Fitting an antibody Fv to an aromatic surface on a phospholipase

The site on this Bacillaceae phospholipase is largely helical and rich in tyrosine and phenylalanine, with glutamine and threonine mixed among the rings. A binder has to cover the nonpolar surface while leaving the polar groups with hydrogen-bond partners.

Target sequence: MPRKRKDRRIRRPGFCVFPGYRYCGPGCSGPGEPINAVDAACRAHDECYRIKKDYCACDRAFLKRLKKLQTPETQEGRHAHTLYQYMKVQKTFTCF

Starting Fv: VH: DVQLVESGGGLVQPGGSRKLSCAASGFTSGFYFDHWVRQAPEKGLEWVAYIARTTGRAYYADTVKGRFTISRDNPKNTLFLQMTSLRSEDTAMYYCARAPFDEETGYLSDYVWGAGTTVTVSS VL: DIQLTQSPASLAVSLGQRVTISCRASESLYKDGNNYLQWYQQKPGQPPKLLIYAASKLASGVPARFSGSGSGTDFSLNIHPVEEDDIAMYFCQQLAKPPLTFGGGTKLEIK

This is the structural model for those sequences.
Amino acid sequence: MPRKRKDRRIRRPGFCVFPGYRYCGPGCSGPGEPINAVDAACRAHDECYRIKKDYCACDRAFLKRLKKLQTPETQEGRHAHTLYQYMKVQKTFTCF
Amino acid sequence: DVQLVESGGGLVQPGGSRKLSCAASGFTSGFYFDHWVRQAPEKGLEWVAYIARTTGRAYYADTVKGRFTISRDNPKNTLFLQMTSLRSEDTAMYYCARAPFDEETGYLSDYVWGAGTTVTVSS
Amino acid sequence: DIQLTQSPASLAVSLGQRVTISCRASESLYKDGNNYLQWYQQKPGQPPKLLIYAASKLASGVPARFSGSGSGTDFSLNIHPVEEDDIAMYFCQQLAKPPLTFGGGTKLEIK
Repeated sequence: MPRKRKDRRIRRPGFCVFPGYRYCGPGCSGPGEPINAVDAACRAHDECYRIKKDYCACDRAFLKRLKKLQTPETQEGRHAHTLYQYMKVQKTFTCF
Repeated sequence: DVQLVESGGGLVQPGGSRKLSCAASGFTSGFYFDHWVRQAPEKGLEWVAYIARTTGRAYYADTVKGRFTISRDNPKNTLFLQMTSLRSEDTAMYYCARAPFDEETGYLSDYVWGAGTTVTVSS
Repeated sequence: DIQLTQSPASLAVSLGQRVTISCRASESLYKDGNNYLQWYQQKPGQPPKLLIYAASKLASGVPARFSGSGSGTDFSLNIHPVEEDDIAMYFCQQLAKPPLTFGGGTKLEIK
């Protein structure tokens, strides 16, 4: 694993929004199975964008999934909270 | 230690093109909202464009739609604004701005601005 | 588009006095439990500097003599006591929906 100055890290910065995730972020599209339920929600959101073209509906569906996954008890639950709060702001751009 | 540095401004003729860059450094969060905002001489601030961190989709003010393209090079942490079909009314100071996201509150808590780069559209 | 109307357009006050700047939105900025309204200070030759976010929350490093209030469509920026360093333009901006419009600005001068 290369290091420092340009240790590519787990993934390049700016692809996935969380370390080890596979589907959360532009350019973050696998390969492999989602690592947890939040990552699976990201994959479903990516697919919704690709198929439906109704980005507002996709964002609302994503928010519903994320809302149920939030908990302070686990890292996954805290990631769900971060994404949920971020997507509430992002929704103002897709659902106005 | 966070910094945004714009470049690529200058004098351009009407109908011309120009690509602005904004290099970001010192940011530790992977969550942010990146924008271009401009300010014409003796005028107020005008939002120009936004690019979504999570989807990569772009949004534009009506005044620039169809002529300007916002994009990112995520590995290089650099934001771009490609401008085409420039008009005299596009003359302005162009700022890039990054709003780091407060993960606990869900608010945009600390907006960082670059120093700006000037685009002058004149014969 | 959401229009933001600032008032006054300019004012001059003595050091130590209170200033109140108004920003009125053409439609509600309250969404999903948040007021999407920000206040900026811009000094000559400088980029804008964030003062207040979420209508009332003080940005990092901003003195407590700045405060924001309001909800929905009516918002205020307060400065008390006014200091010489406060000579600047002040802008509100809404983040409720694109385009992310700014108010017309308020010029603050010290007598």

None of these binders has been made or tested, and all structures and binding effects are predictions. H: and L: mark the binder's heavy and light chains, and unprefixed residues belong to the target. Numbering is sequential along each chain. The parent is the best design so far.

The H:F31D/H:Y59I/H:G106K form of the binder is predicted to grip the target far less tightly than the starting Fv. In the parent, H:Phe31 of CDR-H1 lies against Val17, Phe18, Thr82, Leu83 and Tyr86, H:Tyr59 of CDR-H2 meets Phe93, and H:Gly106 of CDR-H3 grazes Gln85 and Val89. The candidate cannot be placed reliably. Putting aspartate in a greasy patch is plausibly costly, though the other changes may contribute.

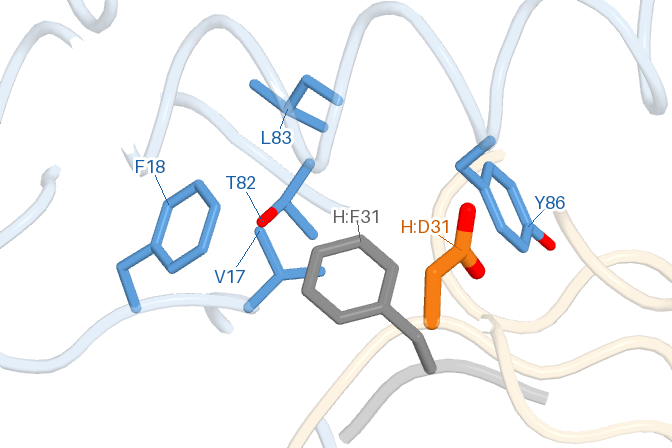
H:F31D overlaid on the parent's pose near Val17, Phe18 and Tyr86, with the old side chain gray, the new one orange and target residues blue. Dashes in these pictures mark polar contacts in a single prediction; the text counts only contacts that most of the models share.

What H:F31W/H:F33W/H:F101H does in the prediction is reduce binding sharply. All three parent phenylalanines touch Tyr86, with H:Phe33 of CDR-H1 also reaching Val89 and H:Phe101 of CDR-H3 reaching Gln85. No dependable pose emerges. Every replacement is aromatic, so ring size or polarity probably matters somewhere in this cluster.

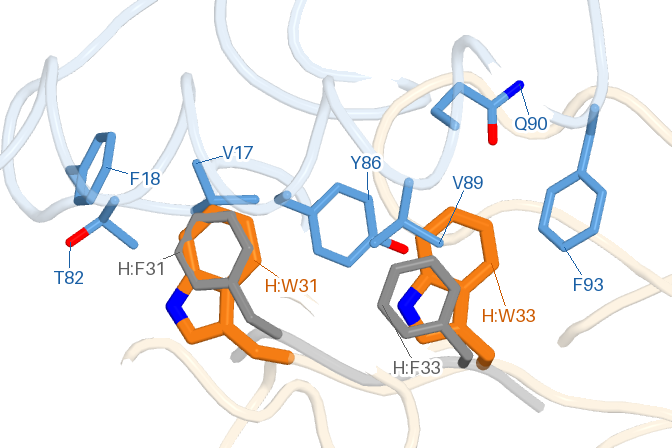
H:F31W and H:F33W with Phe18, Tyr86, Val89 and Phe93.

The H:G56F/H:F101K/H:E104N variant, set against the parent, is a much weaker predicted binder. H:Gly56 of CDR-H2 only brushes Pro26, and H:Glu104 of CDR-H3 has no lasting contact. The new geometry is uncertain, but lysine removes the ring resting on Gln85 and Tyr86, and phenylalanine may not fit where glycine sits.

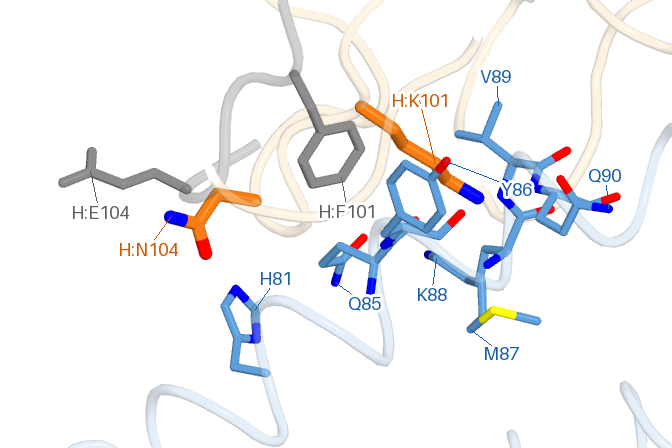
H:F101K and H:E104N overlaid on the parent's pose near His81, Gln85 and Tyr86.

When H:F33Y/H:T55S/L:L100F is introduced, the modelled complex is weaker. The changes add a hydroxyl to the ring beside Tyr86 and Val89, trim H:Thr55 of CDR-H2 where it meets Tyr49, and enlarge L:Leu100 of CDR-L3 against Phe93. Without a trustworthy pose, the contacts cannot explain the loss.

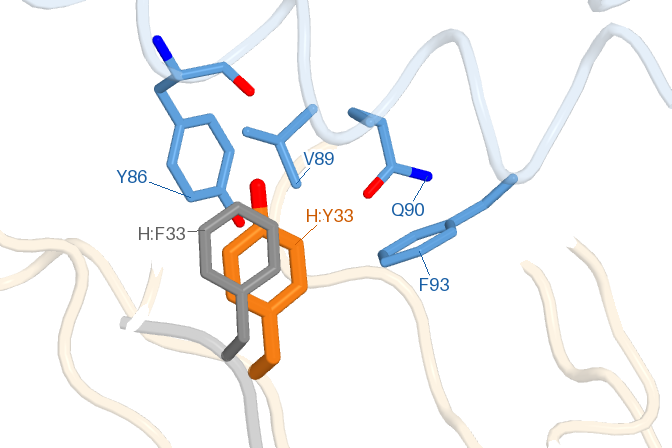
H:F33Y with Tyr86, Val89, Gln90 and Phe93.

Assuming the binder acquires H:T55L/H:E103S/L:L100Y, the complex is expected to be less stable. Serine shortens H:Glu103 of CDR-H3, which rests on Thr82, and a ring again replaces L:Leu100. Crowding at Phe93 could account for both this result and the previous one, but this pose is also unresolved. The starting Fv remains the parent.

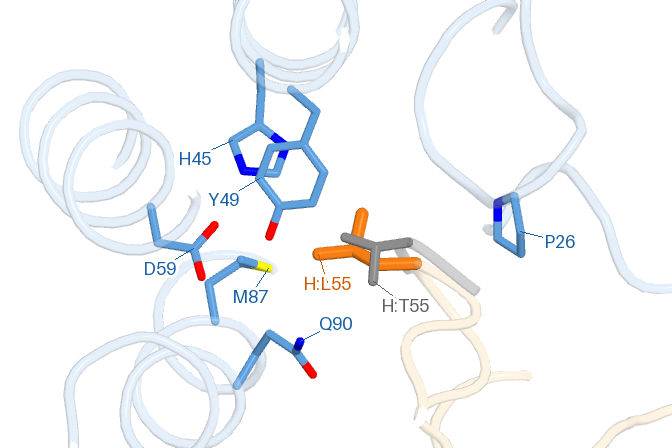
H:T55L with His45, Tyr49, Met87 and Gln90.

H:R53V/H:R57Y/L:A96H is worth a look, because it improves predicted binding. In CDR-H2, H:Tyr57 gives up arginine's hydrogen bond to Tyr55 but spreads across Tyr49, Tyr55, Gln90 and Thr94. H:Val53 loses a hydrogen bond to the Gly14 backbone while keeping its own backbone bond to Tyr86. L:His96 of CDR-L3, like the alanine, hardly reaches Thr92. Nearby, H:Thr54 gains hydrogen bonds to Tyr86, H:Thr55 moves from Tyr49 to Met87, and H:Tyr59 leaves Phe93. Broader aromatic packing may drive the gain, although no change is isolated. This candidate becomes the parent.

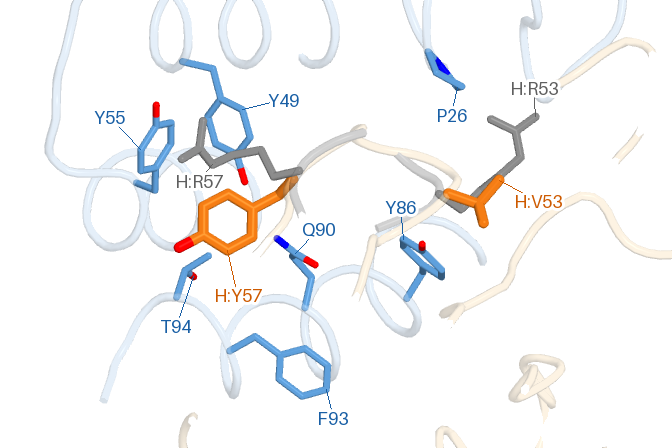
H:R57Y and H:R53V with Tyr49, Tyr55, Tyr86 and Thr94.

The H:Y32H/H:T54A/L:K97R form is predicted to grip the target more tightly. H:His32 of CDR-H1 retains the backbone hydrogen bond to Tyr86. H:Ala54 loses threonine's side-chain bond to Tyr86 but preserves the backbone bond and packing, and L:Arg97 of CDR-L3 lies on Phe96 as lysine did. These contacts do not explain the improvement. All three changes carry forward.

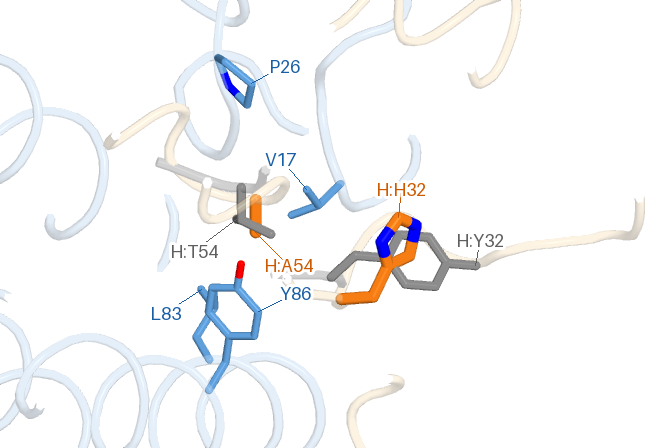
H:T54A and H:Y32H with Val17, Pro26, Leu83 and Tyr86.

What H:F33K/H:Y57R/H:G106E does, basically, is cut predicted binding severely. In this parent H:Phe33 touches Tyr86, Val89, Gln90 and Phe93, a surface with no acidic partner for lysine. The candidate also drops the H:Tyr57 ring and puts a charge near Val89. Poorer nonpolar coverage is a reasonable guess, with no reliable pose to confirm it.

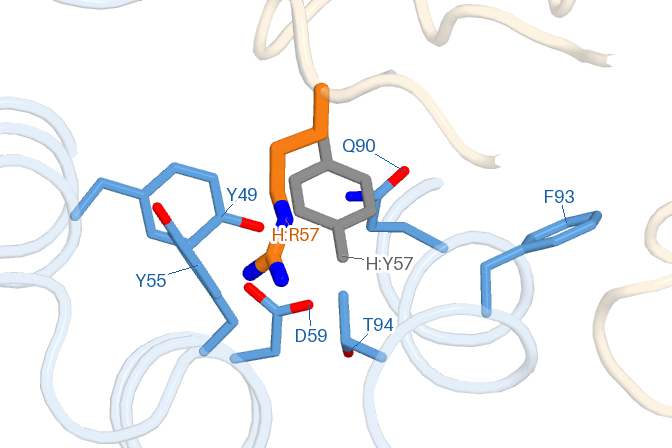
H:Y57R overlaid on the parent's pose near Tyr49, Tyr55 and Thr94.

Set against the parent, the H:H32L/H:G56S/L:R97Q variant is computed to be a far weaker binder. H:Leu32 leans on Tyr86 without the backbone hydrogen bond, H:Ser56 loses glycine's faint contact with Pro26, and L:Gln97 stays on Phe96. The binder shifts, making new contacts with Pro26, Tyr49 and Phe93 but pulling H:Phe31 off Val17, Phe18 and Thr82. That disruption of CDR-H1 probably outweighs the gains.

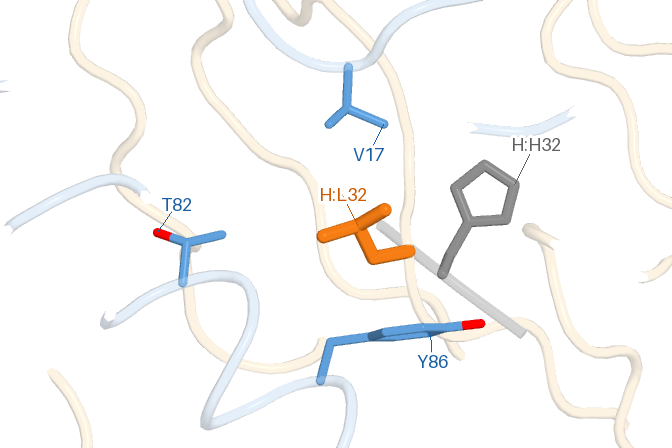
H:H32L with Val17, Thr82 and Tyr86.

When H:F31S/H:F33M/H:Y57R is introduced, the predicted complex is much weaker. Rings disappear from the Val17 and Phe18 patch, from beside Tyr86 and Val89, and from Tyr49 and Tyr55. The candidate has no well-defined placement, but small or flexible side chains presumably cover these surfaces poorly.

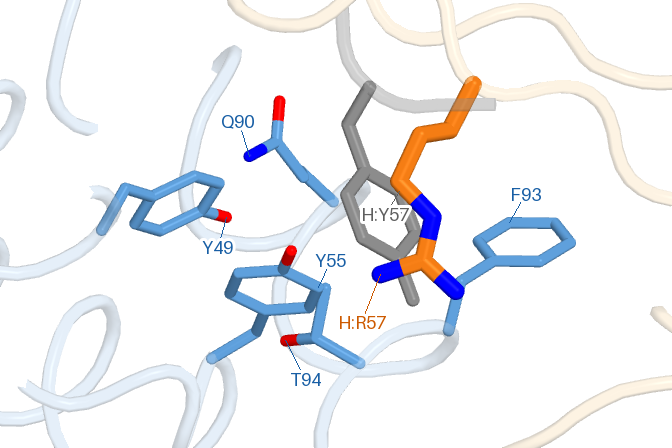
H:Y57R with Tyr49, Tyr55, Gln90 and Thr94.

Assuming the binder acquires H:F33W/H:T55L/H:G106H, the complex is expected to be more stable. H:Trp33 keeps the packing against Tyr86, Val89 and Phe93 and adds a hydrogen bond to Gln90. H:Leu55 extends from threonine's Met87 contact to His45, Tyr49, Tyr86 and Gln90, while H:His106 still only skims Gln85 and Val89. Gln90 also gains a hydrogen bond from H:Tyr50 and loses contact with H:Tyr57.

Fuller packing and better pairing of the Gln90 amide are likely contributors. H:F33W and H:T55L each appear in an earlier losing candidate, so their companions or the earlier parent may explain those losses. This candidate is the new parent.

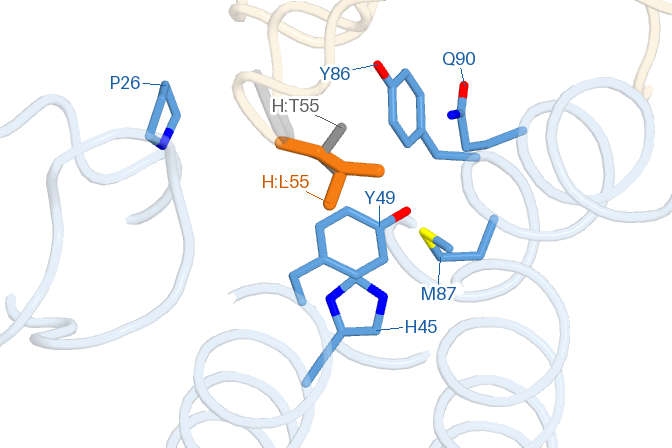
H:T55L with His45, Tyr49, Tyr86, Met87 and Gln90.

H:A54T/H:Y57Q/L:P98L is worth a look, because it greatly impairs predicted binding. H:Thr54 trades the backbone bond to Tyr86 for one to Gly25 and lies against Leu83 and Tyr86. H:Gln57 holds Tyr49 and Tyr55 but loses Thr94. In CDR-L3, L:Leu98 keeps proline's contact with Phe93 but not Phe96. H:Trp33 gains a hydrogen bond to Tyr86 as H:Leu55 leaves that residue. Thinner coverage of the target's C-terminal end may be the cost.

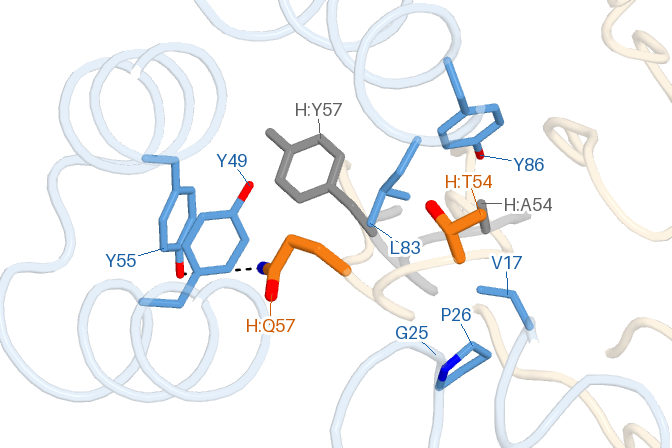
H:A54T and H:Y57Q with Gly25, Tyr49, Tyr55 and Tyr86.

The H:L55G/H:Y57Q/L:P98L form is modelled as gripping the target far less tightly. Glycine reduces leucine's broad packing to glancing contact with His45 and Tyr49, and the other two changes again give up Thr94 and Phe96. H:Ala54 loses its backbone bond to Tyr86, and L:Leu100 leaves Phe93. New contacts from H:Trp33 to Tyr86 and H:Tyr59 to Thr94 apparently cannot compensate.

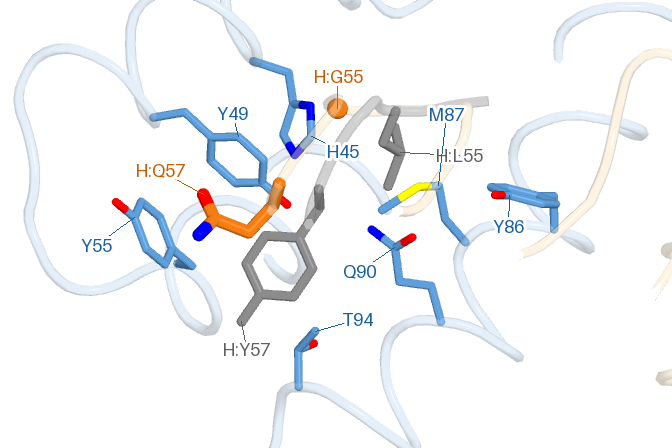
H:L55G and H:Y57Q with His45, Tyr49, Tyr55 and Met87.

What H:G30P/H:H32Y/L:K31Y does is lower computed binding steeply. H:Pro30 of CDR-H1 settles on Phe15 and Val17, where glycine only grazed Phe15, and H:Tyr32 keeps the backbone bond to Tyr86. In CDR-L1, L:Tyr31 retains Thr92 and adds Phe96 but loses lysine's hydrogen bond to the Cys95 backbone. L:Asp32 gains a salt bridge to Lys88, and H:Tyr59 reaches Thr94. However, H:Leu55 leaves His45 and Tyr49, and H:Tyr57 leaves Tyr55, suggesting that extra peripheral contacts do not replace CDR-H2 packing.

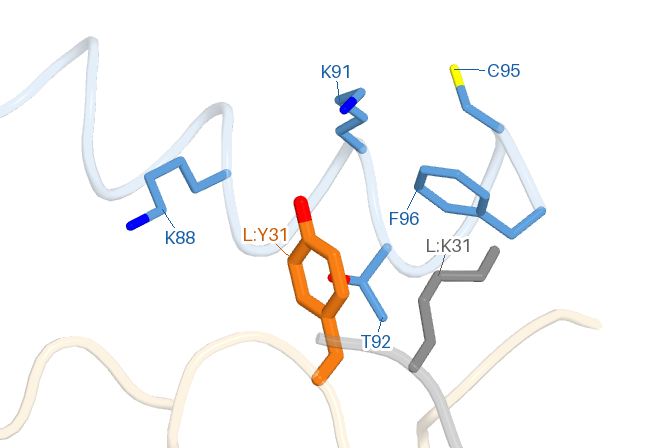
L:K31Y with Thr92, Cys95 and Phe96.

The H:H32Y/H:Y57Q/L:P98L variant, set against the parent, is a much weaker predicted binder. H:Tyr32 preserves the bond to Tyr86, but the binder moves: H:Gln57 touches only Tyr49, which H:Leu55 releases. L:Leu98 loses Phe96 while adding a backbone bond to Phe93, and the heavy chain makes new contacts with Gly25, Pro26 and Tyr86. Lost packing again seems the likelier influence. H:Y57Q and L:P98L always occur together, so their effects cannot be separated.

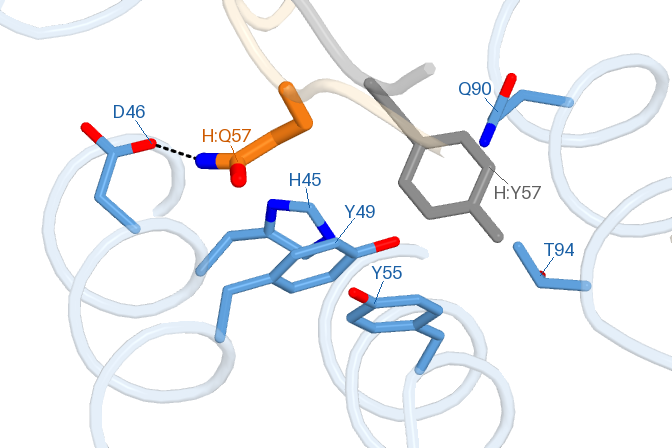
H:Y57Q with Tyr49, Tyr55 and Thr94.

When H:F31R/H:Y50L/L:R97V is introduced, the modelled complex is far weaker. Arginine brings charge to the nonpolar patch under H:Phe31. Leucine cannot make the Gln90 hydrogen bond of H:Tyr50, a CDR-H2 residue that also touches Phe93, and valine shortens the side chain lying on Phe96. Any of these could matter, and no credible pose distinguishes them.

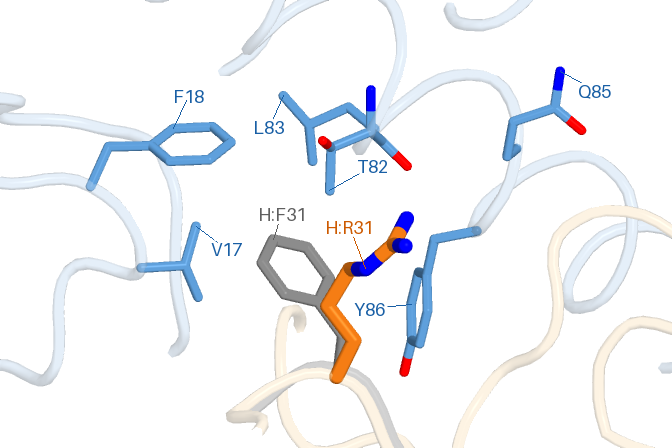
H:F31R overlaid on the parent's pose near Val17, Phe18, Leu83 and Tyr86.

The best design overall combines H:R53V/H:R57Y/L:A96H, H:Y32H/H:T54A/L:K97R and H:F33W/H:T55L/H:G106H. It is predicted to bind far better than the starting Fv, with moderate confidence in its interface.

Final Fv: VH: DVQLVESGGGLVQPGGSRKLSCAASGFTSGFHWDHWVRQAPEKGLEWVAYIAVALGYAYYADTVKGRFTISRDNPKNTLFLQMTSLRSEDTAMYYCARAPFDEETHYLSDYVWGAGTTVTVSS VL: DIQLTQSPASLAVSLGQRVTISCRASESLYKDGNNYLQWYQQKPGQPPKLLIYAASKLASGVPARFSGSGSGTDFSLNIHPVEEDDIAMYFCQQLHRPPLTFGGGTKLEIK

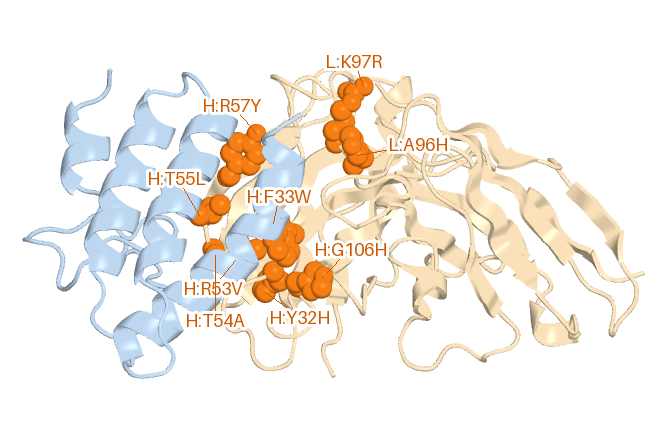
The final complex, with the target pale blue, the binder pale orange and side chains that differ from the start as orange spheres.

The predictions favor a binder that surrounds Tyr86, using the rings of H:Phe31, H:Trp33 and H:Phe101 and backbone hydrogen bonds from H:His32, H:Val53 and H:Ala54. They favor a sizeable aliphatic side chain and an aromatic one, H:Leu55 and H:Tyr57, around Tyr49, with H:Trp33 and H:Tyr50 as hydrogen-bond partners for Gln90. On the light chain, they favor compact nonpolar L:Pro98 and L:Leu100 at Phe93, L:Pro98 and L:Arg97 at Phe96, and L:Lys31 reaching the Cys95 backbone.

Because the changes come in groups, preferences at single positions remain inferences. The predictions argue against replacing H:Phe31, exchanging interface rings for charged or small polar side chains, enlarging H:Gly56, putting a ring in place of L:Leu100, and adding edge contacts at the expense of CDR-H1 and CDR-H2 packing.